The target is a CBS domain-containing protein from Streptosporangiales.

Target sequence: MRIANVYRPLVFGCSVSATLPEVARRMTEKNIGALAVLEADRVAGVITERDLVTALATSDDPAGLSAGMCASSDIKTATLDEDTREVARRMLDHGIRHIPVDQDGRLIGMVSMRDLLALETLAP

Starting binder: GLSEKEKALLWLKKNNKRGYVLFQFGKKFMIVEAPPKDIEKELLPKKAREIKESGTILAGIFKTDEEAEKKLEELMQ

Predicted complex (target, then binder):
């Protein structure tokens, strides 16, 4: 199956100044594992549950950090044409539970390992 | 007078409430929750010309998440 058929569009974001507790609350309210990070009128990056865990593990005051400080600037992505099983393998190999989807240099969505596991029940 | 967006932002500032900004990027949409100071400082387009050049439209500022999502659904139809 292709990533184009299964990715979730990024429909929720936060400002670069959003605090990690605010990000966590929004993720919980929407039952999502990632938010787009907006700088002015464009998506500048993505903040994920993994980024929150990393901040908790490495910062003395993670609640004082912002989405802009914690979002990865060197993000591994998937493309729309990639095979879902190959993406899942790459995610396992790199310890990634969420992977952004790129189209023409723009982050347009996300795929989670949970989403990919759900596909095993839908694909004959 | 004030636009609907300006009225909503003013209300959010007066009441110290978080707002919900709906962006449109072509056929794609995004809702951003932020306090009014972050909306004003970081999320508002600076000039109408800059909006057209970026291809991004600020479709509305809403007092509730539900209102923003309802507008998103309207624009998708």
């Amino acid at each position: 199956m292709r990533i184009a058929n299964v990715y979730r569009p990024l429909v929720f974001g936060c400002s670069v100044s959003a605090t990690l507790p605010e990000v966590a609350r929004r993720m919980t309210e929407k039952n999502i594992g990632a938010l787009a990070v907006l700088e002015a009128d464009r998506v500048a990056g993505v903040i994920t549950e993994r980024d929150l865990v990393t901040a908790l593990a490495t910062s003395d005051d993670p609640a004082g950090l912002s989405a802009g400080m914690c979002a990865s600037s060197d993000i591994k992505t998937a493309t729309l044409d990639e095979d879902t099983r190959e993406v899942a393998r790459r995610m396992l190999d790199h310890g990634i539970r969420h992977i952004p989807v790129d189209q023409d240099g723009r982050l347009i969505g996300m795929v989670s390992m949970r989403d990919l596991l759900a596909l095993e029940t839908l694909a004959p | 007078g004030l636009s609907e967006k300006e009225k909503a932002l003013l209300w959010l500032k007066k009441n110290n409430k978080r707002g919900y900004v709906l962006f449109q990027f072509g056929k794609k949409f995004m809702i951003v929750e932020a306090p009014p100071k972050d909306i004003e400082k970081e999320l508002l387009p600076k000039k109408a010309r800059e909006i057209k050049e970026s291809g991004t439209i600020l479709a509305g500022i809403f007092k509730t998440d539900e209102e923003a999502e309802k507008k998103l659904e309207e624009l998708m139809q």

All structures and binding effects described here are computed, and confirming them would take experiments.

## Step 1: M30->F

On the binder's second strand, M30 lies against target residues L10, V11, F12, G13, A36, L38 and V43. What does M30->F do to this hydrophobic contact?

It is predicted to weaken binding, so the starting design remains the template, the best so far. The ring loses target F12, G13 and L38, perhaps because it cannot follow the surface as flexible methionine does.

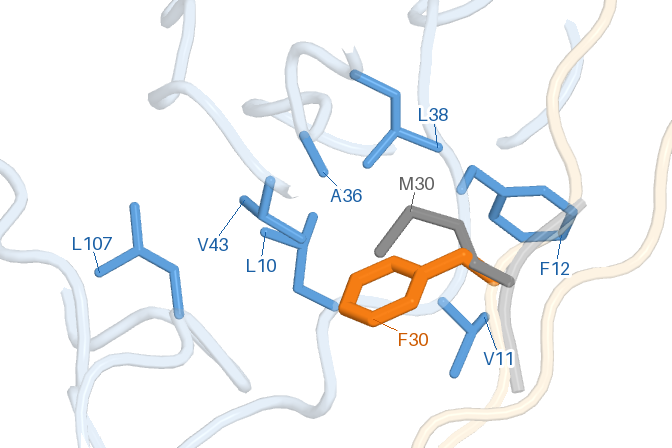
M30->F, with the old side chain gray, the new one orange, and target residues including V11, A36, L38 and V43 blue. Dashes in these pictures mark polar contacts in a single prediction; the text goes by what most predictions agree on, which may be fewer bonds.

## Step 2: M30->W

How does the same target patch, around V11 and L38, receive the larger rings of M30->W?

This variant scores far below the template. It has no reliable modelled placement, so crowding is only a plausible explanation.

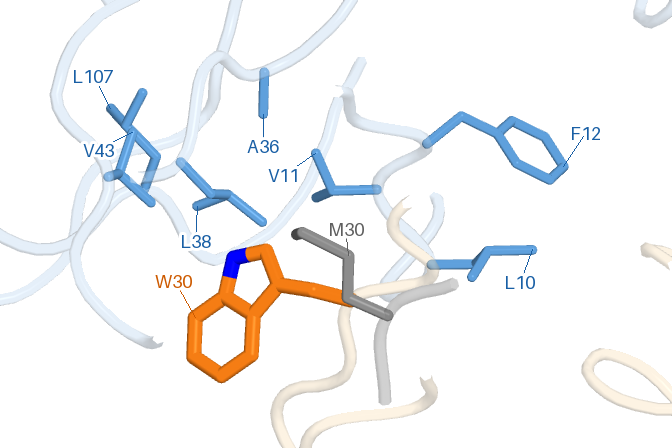
M30->W near target V11, A36, L38 and V43.

## Step 3: E42->I

In the binder's second helix, E42 hydrogen-bonds to target S17 and, backbone to backbone, to A40. What follows from the nonpolar substitution E42->I?

The predicted effect is positive, and this becomes the template. I42 rests against target A40, while binder E33 gains backbone hydrogen bonds to target G13 and S15 and loses its salt bridge to R26. Better strand pairing may outweigh the lost polar contacts.

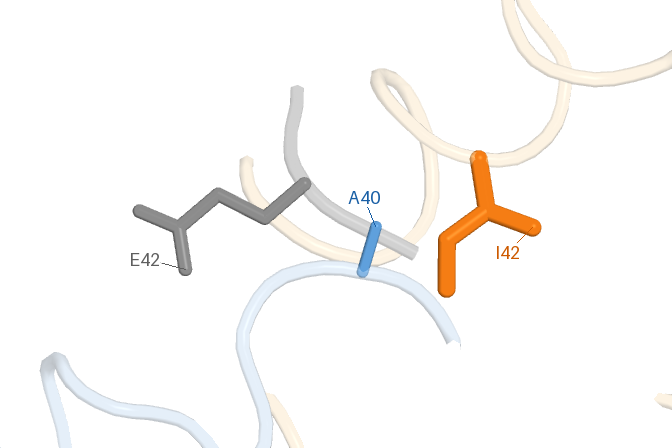
E42->I beside target A40, with the old binder overlaid on the new pose.

## Step 4: I51->L

I51, in the binder's third helix, touches target D41. Does moving a side-chain branch with I51->L matter?

The variant scores below the template and is set aside. Leucine still touches D41, and binder K47 gains a salt bridge to that residue, so the contacts do not explain the decline.

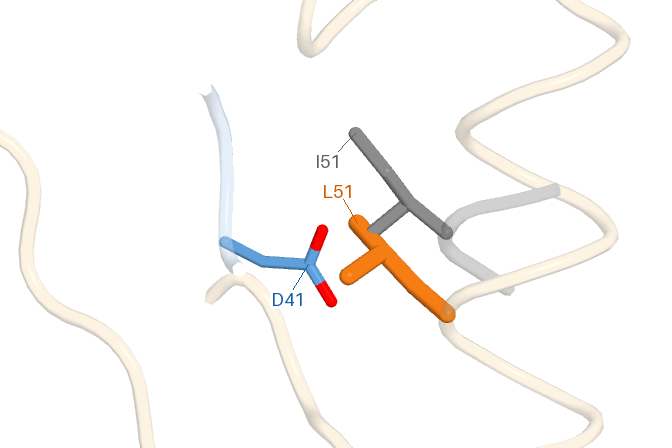
I51->L beside target D41.

## Step 5: F29->D and V32->N

On the binder's second strand, F29 grazes target L10 and V11, while V32 sits against G13, C14 and L38. What happens when F29->D and V32->N make both polar?

Together they are predicted to be very damaging, and neither is kept. D29 pairs its backbone with target V11, and N32 adds a hydrogen bond to the backbone of target C14. Stripping water from polar groups may cost more than these bonds repay, though neither substitution can be blamed alone.

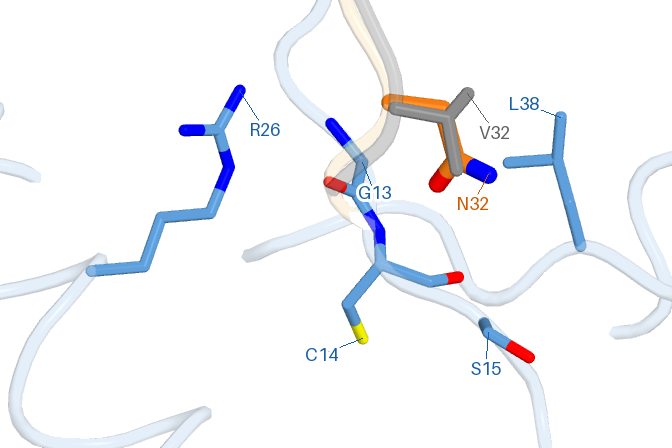
V32->N among target G13, C14 and L38.

## Step 6: I31->L

Binder I31, on the same strand, leans on target F12, and its backbone hydrogen-bonds to V11, G13 and R26. How much difference can the isomer swap I31->L make?

It is predicted to strengthen binding greatly and joins the template. L31 keeps those contacts except the bond to R26. Binder F29 now pairs its backbone with target P9 and V11, and binder K28 trades target Q103 for P9. Leucine may let the strand settle into a longer pairing.

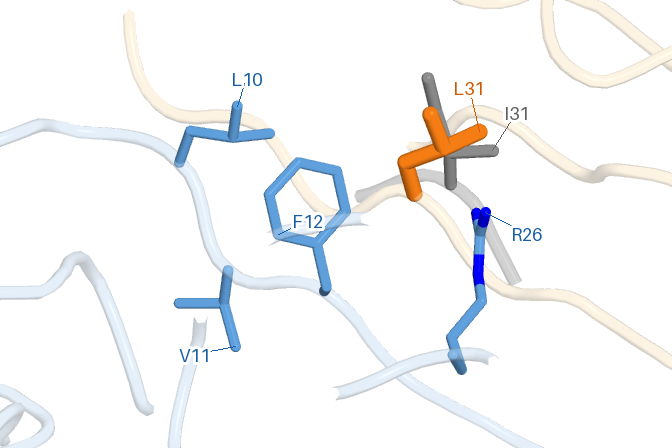
I31->L near target V11, F12 and R26.

## Step 7: D38->N and E69->I

D38, in the binder's second helix, hydrogen-bonds to target S15, and E69, in its fourth, forms a salt bridge with target K30. What comes of removing both charges through D38->N and E69->I?

The predicted effect is strongly negative, and the template stands. N38 touches target S15 and hydrogen-bonds to S17, while I69 finds no lasting partner. Either lost interaction could matter, but this step cannot separate them.

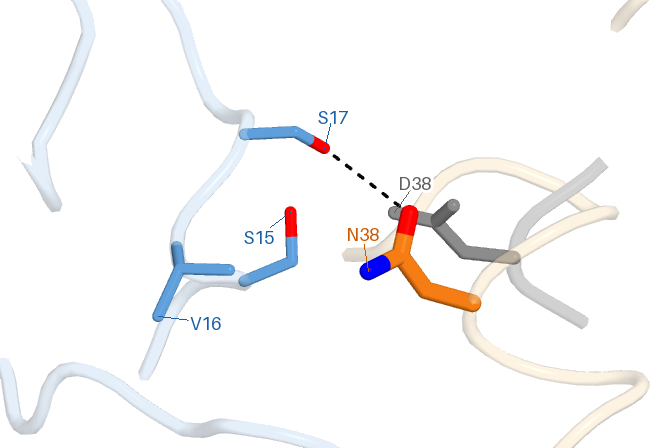
D38->N beside target S15, V16 and S17.

## Step 8: M30->W

With I42 and L31 in the template, binder M30 contacts target V11, A36, L38 and V43. How does M30->W fare in this setting?

Again it scores far below the template. Tryptophan hydrogen-bonds to the backbone of target L107 but retains only V11 from the old patch, suggesting that it cannot sit where methionine does.

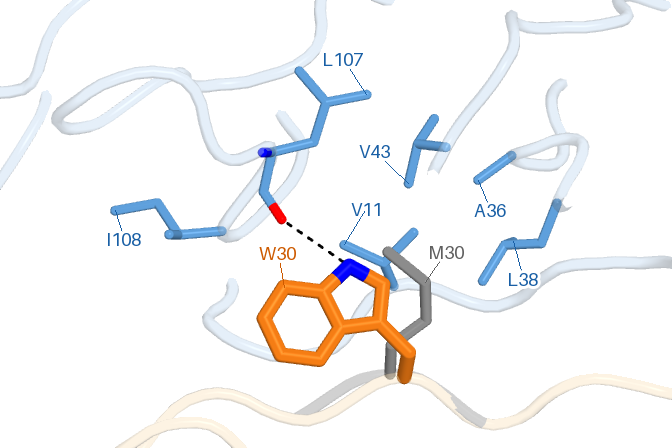
M30->W near target V11, L38, V43 and L107.

## Step 9: E69->S

What if E69->S alone removes the binder's salt bridge from this position to target K30?

The substitution is predicted to be tolerated, scoring about level with the template, which keeps E69. Serine only brushes K30, so this bridge seems dispensable. Suspicion for step 7 shifts toward D38->N, although isoleucine at 69 could carry its own cost.

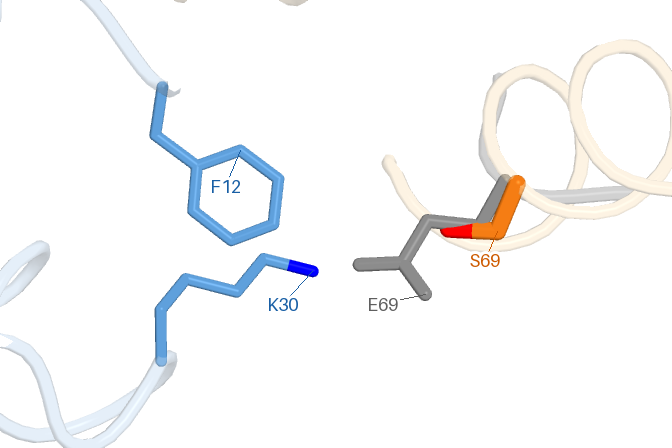
E69->S near target F12 and K30.

## Step 10: D65->E

D65, in the binder's fourth helix, forms salt bridges with target R26 and K30, close to the like-charged E29. Does the extra length of D65->E change anything?

It is predicted to weaken binding sharply, so aspartate stays. The bridges survive, but binder Y20 loses contact with target R26. The longer side chain may disturb the arrangement around that arginine, and charge alone appears insufficient.

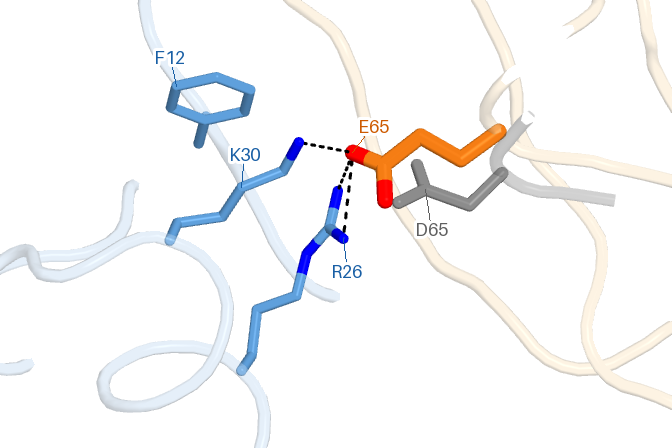
D65->E near target F12, R26 and K30.

## Step 11: M30->R

Arginine is flexible like methionine, but charged. What does M30->R do where the binder meets target V11, A36, L38 and V43?

The predicted effect is negative, and methionine stays. R30 keeps V43 and hydrogen-bonds to the target backbone at D41 and L107, but approaches the positive R106. Lost hydrophobic contact and repulsion probably both contribute.

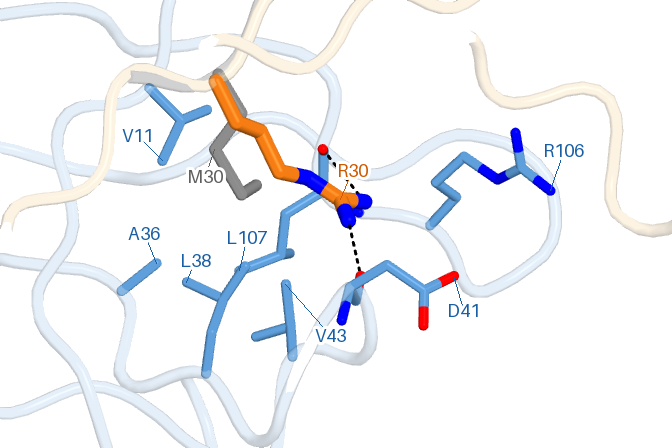
M30->R near target D41, V43, R106 and L107.

## Step 12: M30->Y

And what of M30->Y, which offers methionine's nonpolar patch a ring tipped with a hydroxyl?

It is predicted to be highly damaging and is not kept. Tyrosine holds target V11, L38 and V43 and bonds to the backbone of L107, but loses A36. As with the other rings, shape is the likely difficulty.

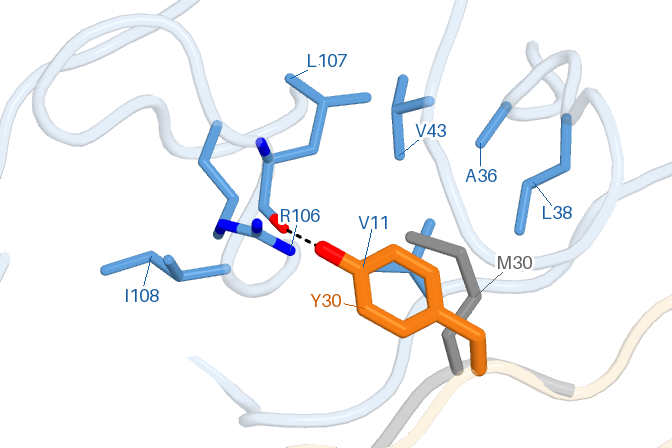
M30->Y among target V11, A36, L38, V43 and L107.

## Step 13: D65->Y

How do target R26 and K30 respond when D65->Y turns their salt-bridge partner into an aromatic residue?

The design scores far below the template, and its bound arrangement is uncertain. Together with step 10, this suggests that the site needs both negative charge and a short side chain.

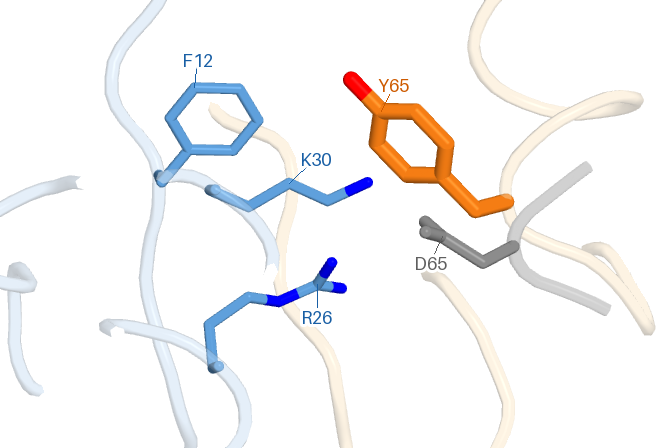
D65->Y near target F12, R26 and K30.

## Step 14: K47->E

In the template's third helix, K47 forms a salt bridge with target D41. What does reversing its charge with K47->E bring?

Binding is predicted to weaken, so lysine stays. E47 merely skims target A40, and the likely cost is the lost attraction to D41.

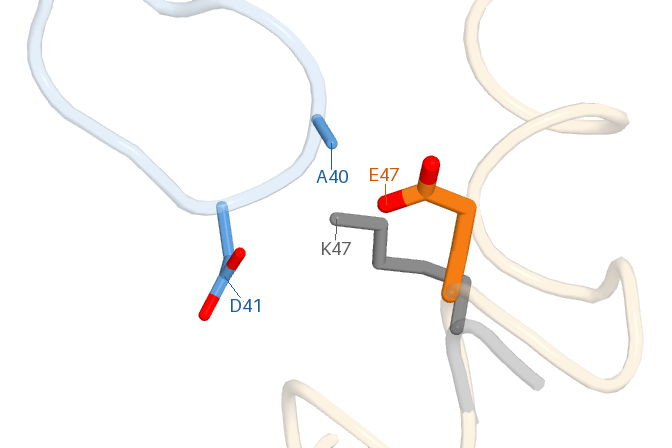
K47->E beside target A40 and D41.

## Step 15: P35->N

Binder P35 sits in a loop, in faint contact with target S15 and S17. What is the effect of supplying an amide through P35->N?

The predicted effect is neutral, and the template keeps proline. N35 hydrogen-bonds to target S17, but this may simply replace a bond to water.

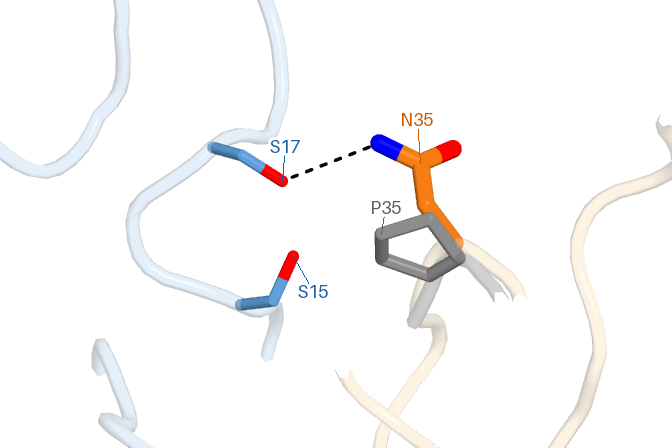
P35->N beside target S15 and S17.

## Step 16: R18->L and K28->H

Binder loop residue R18 forms a salt bridge with target E22, while K28, on the binder's second strand, touches target P9 and I108. How do R18->L and K28->H fare together?

The pair is predicted to be advantageous, and both are kept. L18 touches E22 without the bridge. H28 retains P9 and I108 and also nestles against target Y7, hydrogen-bonding to it. That contact may help, but neither substitution is tested alone.

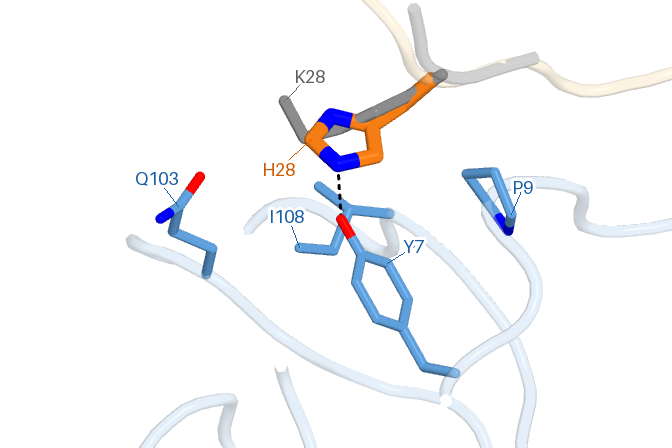
K28->H among target Y7, P9, Q103 and I108.

## What this target wants

The best design carries R18->L, K28->H, I31->L and E42->I, and it scores far above the start.

Final binder: GLSEKEKALLWLKKNNKLGYVLFQFGKHFMLVEAPPKDIEKILLPKKAREIKESGTILAGIFKTDEEAEKKLEELMQ

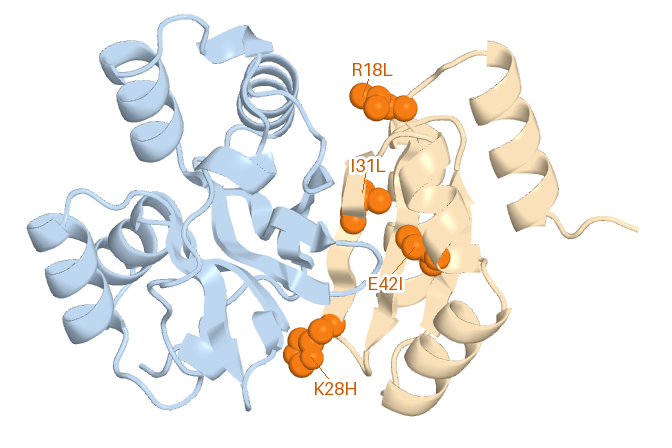
The final complex, with the target pale blue, the binder pale orange and the substituted side chains as orange spheres.

The predictions favor a binder strand whose backbone, at positions 29, 31 and 33, pairs with target P9, V11, G13 and S15. Along it, they prefer flexible, nonpolar methionine at 30 and leucine at 31, with V32 lying against target L38. Around the strand, they favor hydrophobic I42 against target A40, positive K47 and beta-branched I51 beside target D41, and short, acidic D65 facing target R26 and K30. Binder L18 and H28 are supported only as a pair, and D38 is probably worth keeping, while N35 and S69 are each tolerated.

On the binder, the predictions argue against rings or arginine at 30, making 29 and 32 polar together, an acid at 47, and larger side chains at 65. An added hydrogen bond is not expected to make up for a poorer fit on the target's hydrophobic patch.